The site on this target, an RNA polymerase sigma-70 region 2 domain-containing protein from an Actinomycetes bacterium, poses a mixed chemical problem. A binder has to cover aromatic and aliphatic side chains on several helices while accommodating the charges and backbone groups among them. The starting point is a helical minibinder of 66 residues. All structures and effects on binding here are a model's best guesses, not measurements.

Target sequence: MPGDRLSATPHRCPGFVTDLVLRCADGEEEALGRLVDLFLPWVLGVVGEASSLMTDALAVEAFGRMWREAPGFDPKLGGAVAWVLEQARLTRVDTLRRGGLRSATAGD

Starting design: MSAAELARRFAKSMTAEQRREFLDLLERLDELDEEEMRELMRRSIEKFGGPHGEYLKLVFRDILEQ

A model of the two together, with the target as the first chain:
Amino acid sequence: MPGDRLSATPHRCPGFVTDLVLRCADGEEEALGRLVDLFLPWVLGVVGEASSLMTDALAVEAFGRMWREAPGFDPKLGGAVAWVLEQARLTRVDTLRRGGLRSATAGD
Amino acid sequence: MSAAELARRFAKSMTAEQRREFLDLLERLDELDEEEMRELMRRSIEKFGGPHGEYLKLVFRDILEQ
Repeated sequence: MPGDRLSATPHRCPGFVTDLVLRCADGEEEALGRLVDLFLPWVLGVVGEASSLMTDALAVEAFGRMWREAPGFDPKLGGAVAWVLEQARLTRVDTLRRGGLRSATAGD
Repeated sequence: MSAAELARRFAKSMTAEQRREFLDLLERLDELDEEEMRELMRRSIEKFGGPHGEYLKLVFRDILEQ
């Protein structure tokens, strides 16, 4: 038996979520749809913390970000689940920065 | 009821503890091989039940049947 098994070289099967992100990077829209199906509850929860009124629009923004940023995803640097949640968190951060500025200028 | 509607109800009904449990589940999915992943999902569908279980069936049935 060689020291390498066929499945062991680069080879590690990508995890389920990792595979979806990599397929998004390859332009497969169905993979994005599956990411939406998987993560919509969390993305809604994360972005809803920034604005309950804008929650749906912010969720769309978060998944749009995932689509655009998927080519830069590197599974060697971190897990896909953490990466997906980071995209939602960055969308929330951007919204809070804008909301903070608006809150400073607008009253009730 | 669509998957998006179930997801919205799921998100609104989850406690912080349930949210953390579900994130742990998703992270384990990404570390398991396909056969282990399918088994974990079947167990989770049974565990959550109700609207949460229906959501998981919709999302994972399609993927697991590939």

## Design 1: D30N

Binder D30 rests on target G15 and V17 and hydrogen-bonds to the backbone of F16, V17 and T18 and to the T18 side chain. Swapped into the starting design, D30N does not alter predicted binding. Asparagine keeps all these contacts, suggesting that shape and hydrogen bonding matter more here than charge. D30 stays.

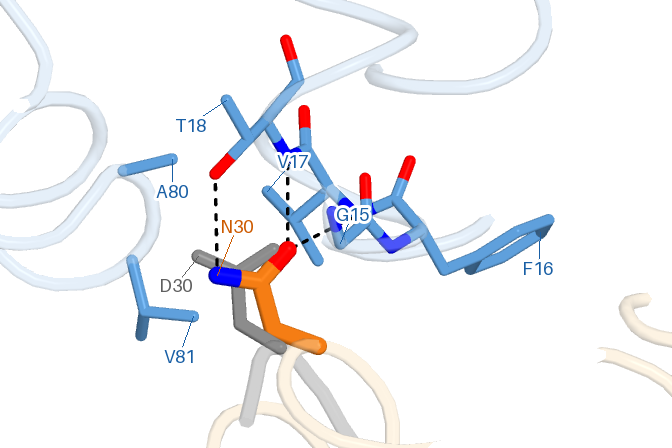
D30N beside target G15 to T18, with the old side chain gray, the new one orange and target residues blue. Only one of the repeated predictions is pictured each time, with dashes for its possible hydrogen bonds; only those that persist from model to model count as bonds in the text.

## Design 2: R19V+F22L

Binder R19 and F22 both lie against target W42, and R19 also hydrogen-bonds to its backbone. Within the binder, R19V+F22L decreases predicted affinity. The model cannot place the variant reliably, and it is dropped. Smaller side chains may leave the tryptophan poorly covered, though neither substitution is tested alone.

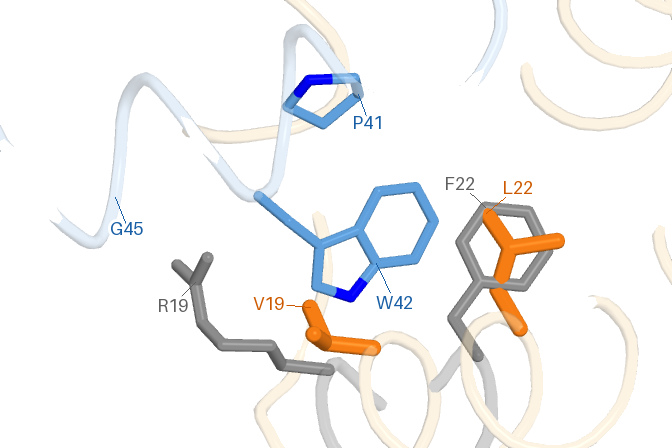
R19V+F22L near target P41, W42 and G45.

## Design 3: F22I+D30L

Binder F22 touches target W42, while D30 bonds to the backbone from F16 to T18. The F22I+D30L variant's computed affinity decreases, and no dependable pose emerges. Leucine's side chain cannot hydrogen-bond, a plausible cause, but isoleucine may contribute. Neither is kept.

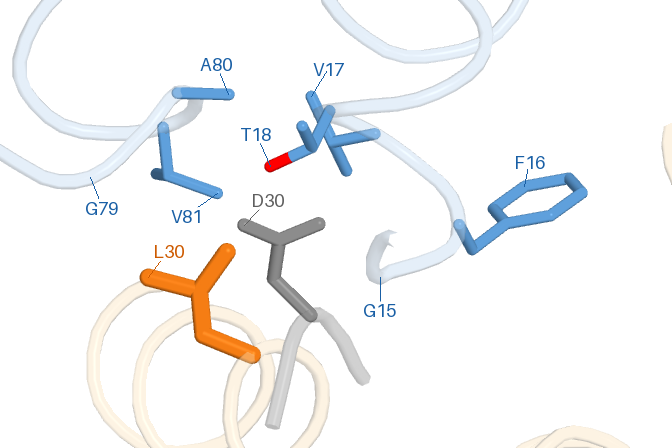
D30L laid onto the earlier design's pose, near target G15 to T18 and V81.

## Design 4: L23V+D30M

Binder L23 sits against target W42 and L85, and D30 meets the helix beginning at F16. Swapped into the working design, L23V+D30M impairs modelled binding. Placement is uncertain, and the pair is discarded. Methionine probably cannot replace aspartate's hydrogen bonds, while valine's share is unresolved.

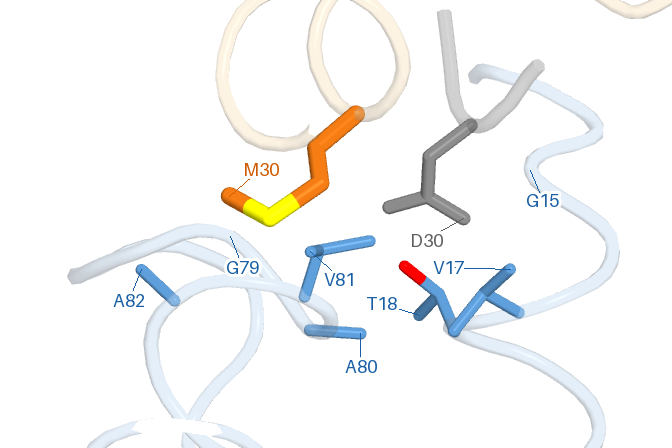
D30M near target G15, V17, T18 and V81.

## Design 5: M37S

M37, on the binder's third helix, touches target F16. M37S leaves predicted affinity about the same. Serine finds no consistent partner, and binder Y55 loses its bond to the target's L38 backbone, so the methionine contact appears dispensable. The working design is unchanged.

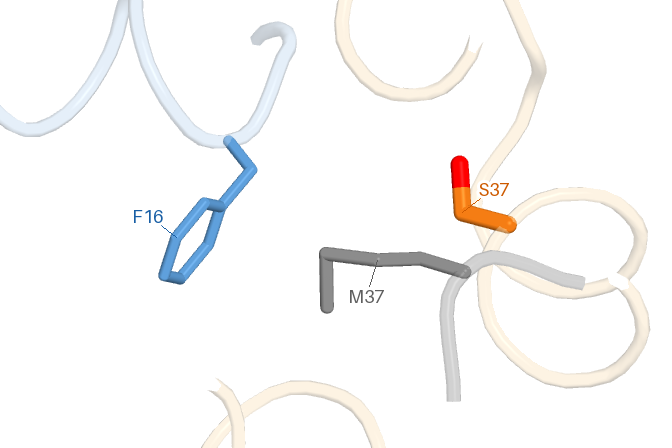
M37S beside target F16.

## Design 6: F22M+D30V

Binder F22 covers part of target W42, and D30 hydrogen-bonds around T18. The F22M+D30V variant's expected affinity decreases. It has no clear bound position and is set aside. A nonpolar residue at 30 may again leave target backbone groups unsatisfied, although the effect of M22 cannot be separated.

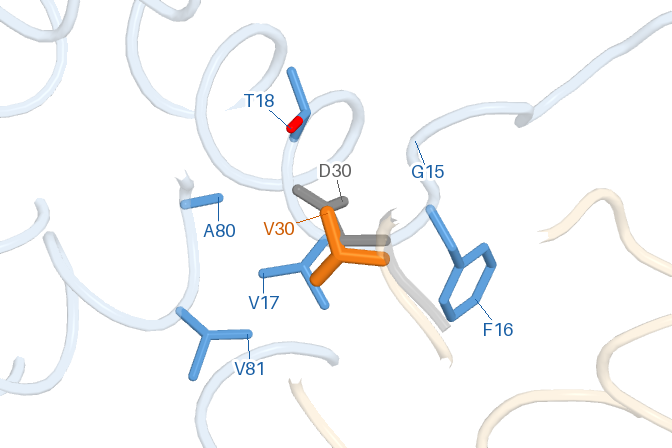
D30V near target G15 to T18, A80 and V81.

## Design 7: M37L

Binder M37 leans on target F16. Swapped in, M37L boosts predicted binding and joins the working design. Leucine keeps that contact, binder L29 gains target F16 and V17, and F22 gains P41, while F60 leaves F16. Since serine is tolerated here, the benefit may come from leucine settling the surrounding helices more than from its own contact.

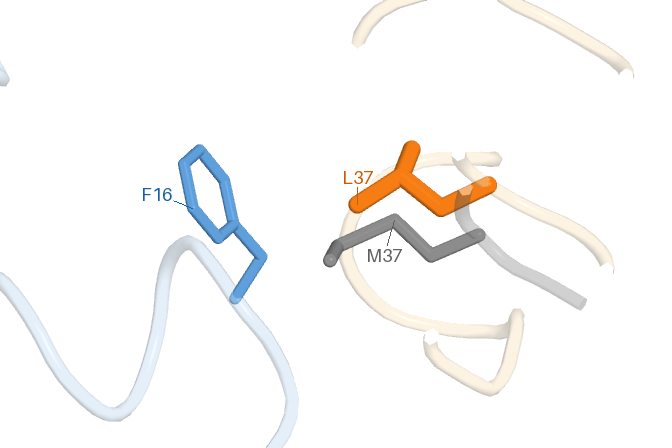
M37L beside target F16.

## Design 8: I63Y

I63, on the binder's last helix, also touches target F16. Within the binder, I63Y makes little difference to computed affinity. Tyrosine reaches both F16 and R34, and binder L26 and M41 gain contacts, but L29 and F60 lose some. These changes may cancel, and I63 is retained.

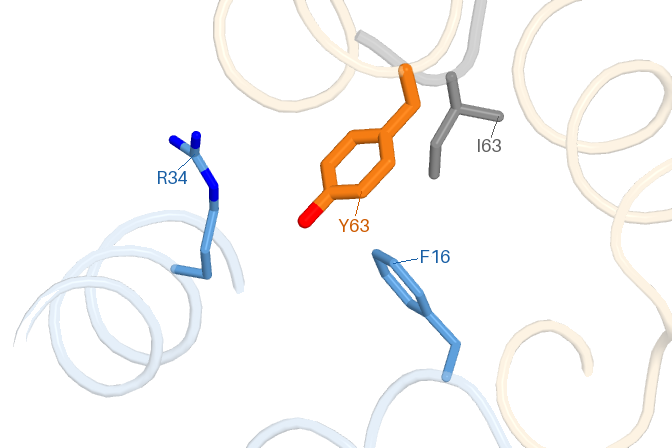
I63Y with target F16 and R34.

## Design 9: F22I+Y55S

Binder F22 and Y55 both rest on target P41, and Y55 hydrogen-bonds to the backbone of D37 and L38. The F22I+Y55S variant's predicted affinity falls sharply, leaving no trustworthy pose. Serine is probably too short to reach that backbone, and the pair removes both rings from the proline. Neither is carried forward.

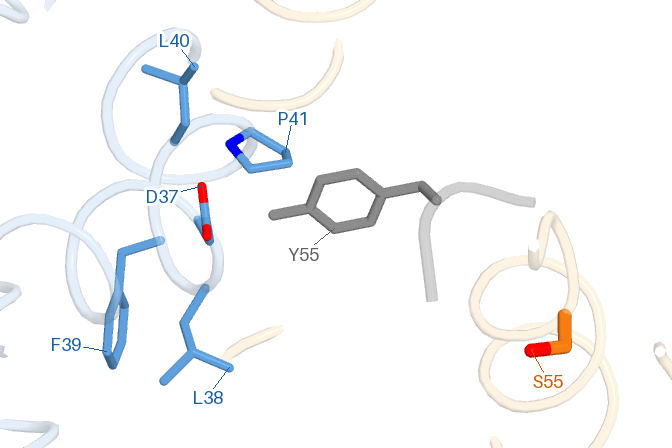
Y55S laid onto the earlier design's pose, near target D37 to P41.

## Design 10: V59L+F60G

Binder V59 contacts target D37 and L38, and F60 contacts L38. Swapped into the working design, V59L+F60G severely impairs modelled binding. The complex is poorly defined, and the pair is dropped. Glycine may leave a cavity and loosen the helix, though leucine could also crowd the target.

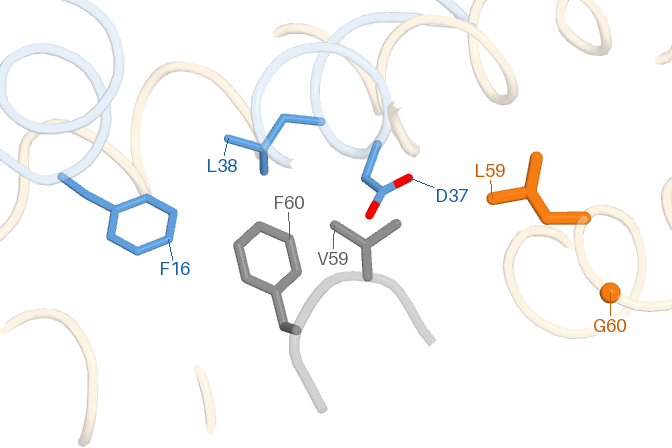
V59L+F60G laid onto the earlier design's pose, near target F16, D37 and L38.

## Design 11: L23V+L26R

Binder L23 meets target W42 and L85, and L26 meets F39. Within the binder, L23V+L26R greatly decreases expected affinity. No reliable placement is found, and neither is kept. Burying arginine's charge in this hydrophobic patch is the likelier cause.

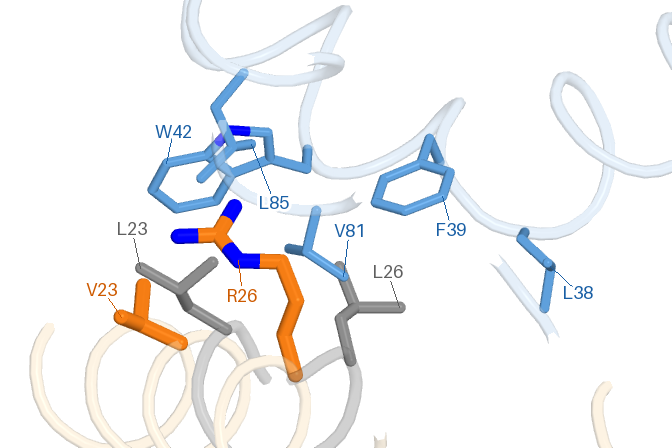
L23V+L26R laid onto the earlier design's pose, near target L38, F39, W42, V81 and L85.

## Design 12: A3R+F22H

Binder A3 only grazes target D37, and F22 lies on P41. The A3R+F22H variant's predicted affinity increases, making it the working design. R3 forms a salt bridge with D37, despite sitting near the target's positive R34, and H22 rests on W42. Binder L26, M41 and I63 gain contacts as L29 loses some. The new charge pair, the more polar ring or both could be responsible.

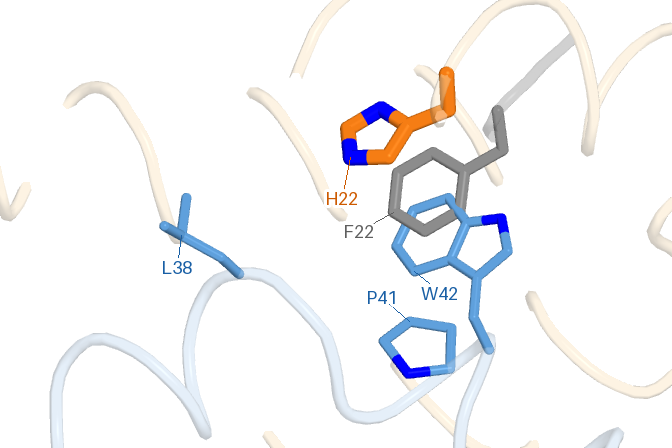
F22H among target L38, P41 and W42.

## Design 13: A7I+I63Y

Binder A7 sits on target L40 and P41, and I63 now touches F16 and R34. Swapped in, A7I+I63Y boosts computed binding, and both are adopted. Y63 keeps the same partners, while I7 only brushes D37 and L40. Binder K12 gains a salt bridge to target D56, A11 reaches L40, R19 reaches P41, and R3 clears R34, although R8 and F10 lose contacts. The first helix may be reseating. I63Y alone was neutral in an earlier background, which hints at a role for I7 without isolating it.

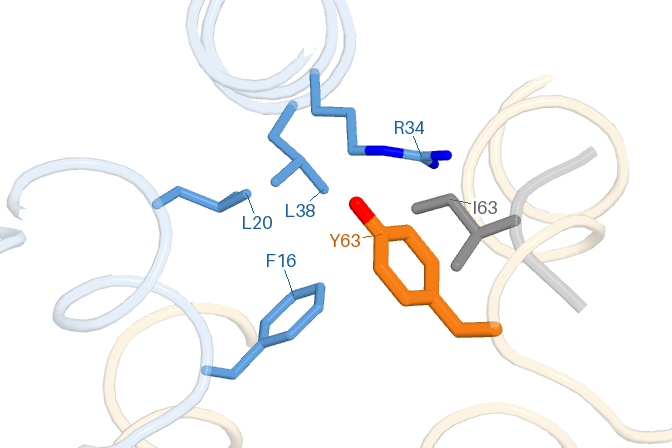
I63Y among target F16, L20, R34 and L38.

## Design 14: M14E

M14, in the loop after the binder's first helix, lies against target P41. M14E greatly decreases predicted affinity. With no convincing pose available, the likely explanation is that a carboxylate makes a poor cover for the nonpolar proline ring. M14 stays.

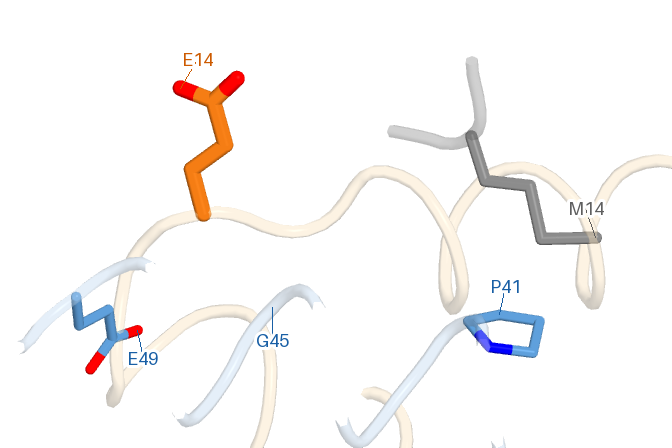
M14E laid onto the earlier design's pose, near target P41, G45 and E49.

## Design 15: A11S+L23V

Binder A11 touches target L40 and P41, and L23 touches W42, V81 and L85. The A11S+L23V variant's modelled affinity increases, and it becomes the working design. S11 keeps both partners, while V23 keeps W42 and L85 but loses V81. These contacts do not explain the gain. Valine's tolerance here suggests that its companion substitutions caused the losses in designs 4 and 11, though the backgrounds differ.

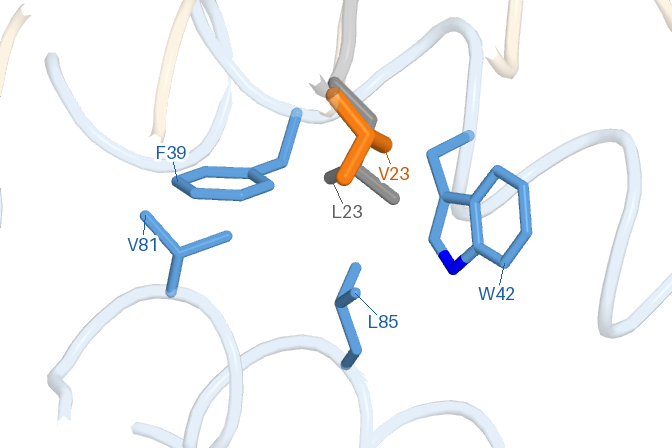
L23V near target F39, W42, V81 and L85.

## Design 16: R20F+D30E

Binder R20 makes only glancing contact with target W42, while D30 holds its hydrogen bonds from F16 to T18. Swapped into the working design, R20F+D30E strongly impairs predicted binding. The pose is unresolved, and the pair is discarded. Glutamate keeps the charge but may be too long for the same bonds, and phenylalanine could also interfere.

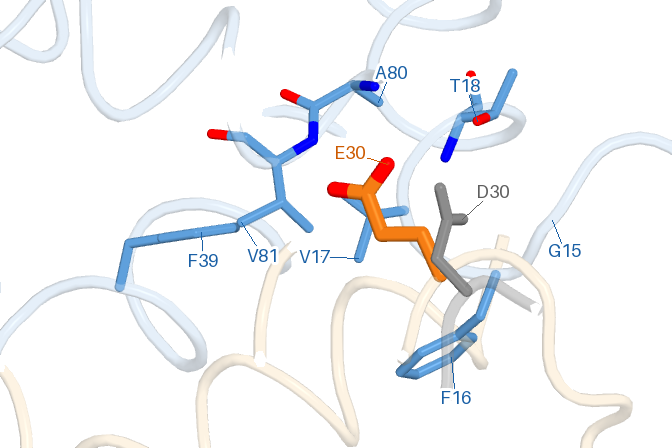
D30E laid onto the earlier design's pose, near target G15 to T18, F39 and V81.

## What the target wants

The best design overall is design 15, carrying A3R+A7I+A11S+F22H+L23V+M37L+I63Y. Its interface is modelled with confidence, and its predicted binding is far better than the starting design's.

Final design: MSRAELIRRFSKSMTAEQRREHVDLLERLDELDEEELRELMRRSIEKFGGPHGEYLKLVFRDYLEQ

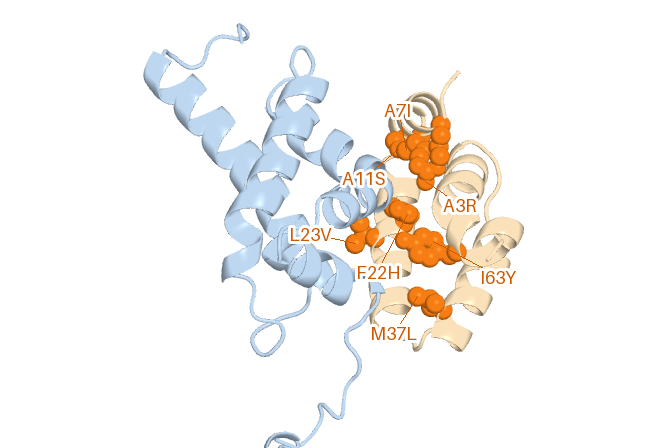
The final complex, with the target pale blue, the binder pale orange and side chains that differ from the start as orange spheres.

The predictions favor a short hydrogen-bonding side chain, aspartate or asparagine, at binder position 30, facing the target backbone from F16 to T18. They also favor Y55 and H22, which in the final model both rest on target P41 and bond to the nearby backbone, with R19 bonding to the backbone of P41 itself.

Hydrophobic packing carries much of the rest. Binder M14 covers target P41, V23 meets W42 and L85, L26 meets L38 and F39, and V59 meets D37 and L38. Leucine is preferred at 37, where it joins binder L29, M41 and Y63 around target F16. Charges sit well at the rim, with binder R3 pairing with target D37, R8 and K12 with D56, and D62 with R34.

The predictions disfavor glutamate at 14. On the weaker evidence of paired substitutions, they also argue against nonpolar or longer residues at 30, arginine at 26, aliphatic replacements for the ring at 22, and shrinking R19, Y55 or F60.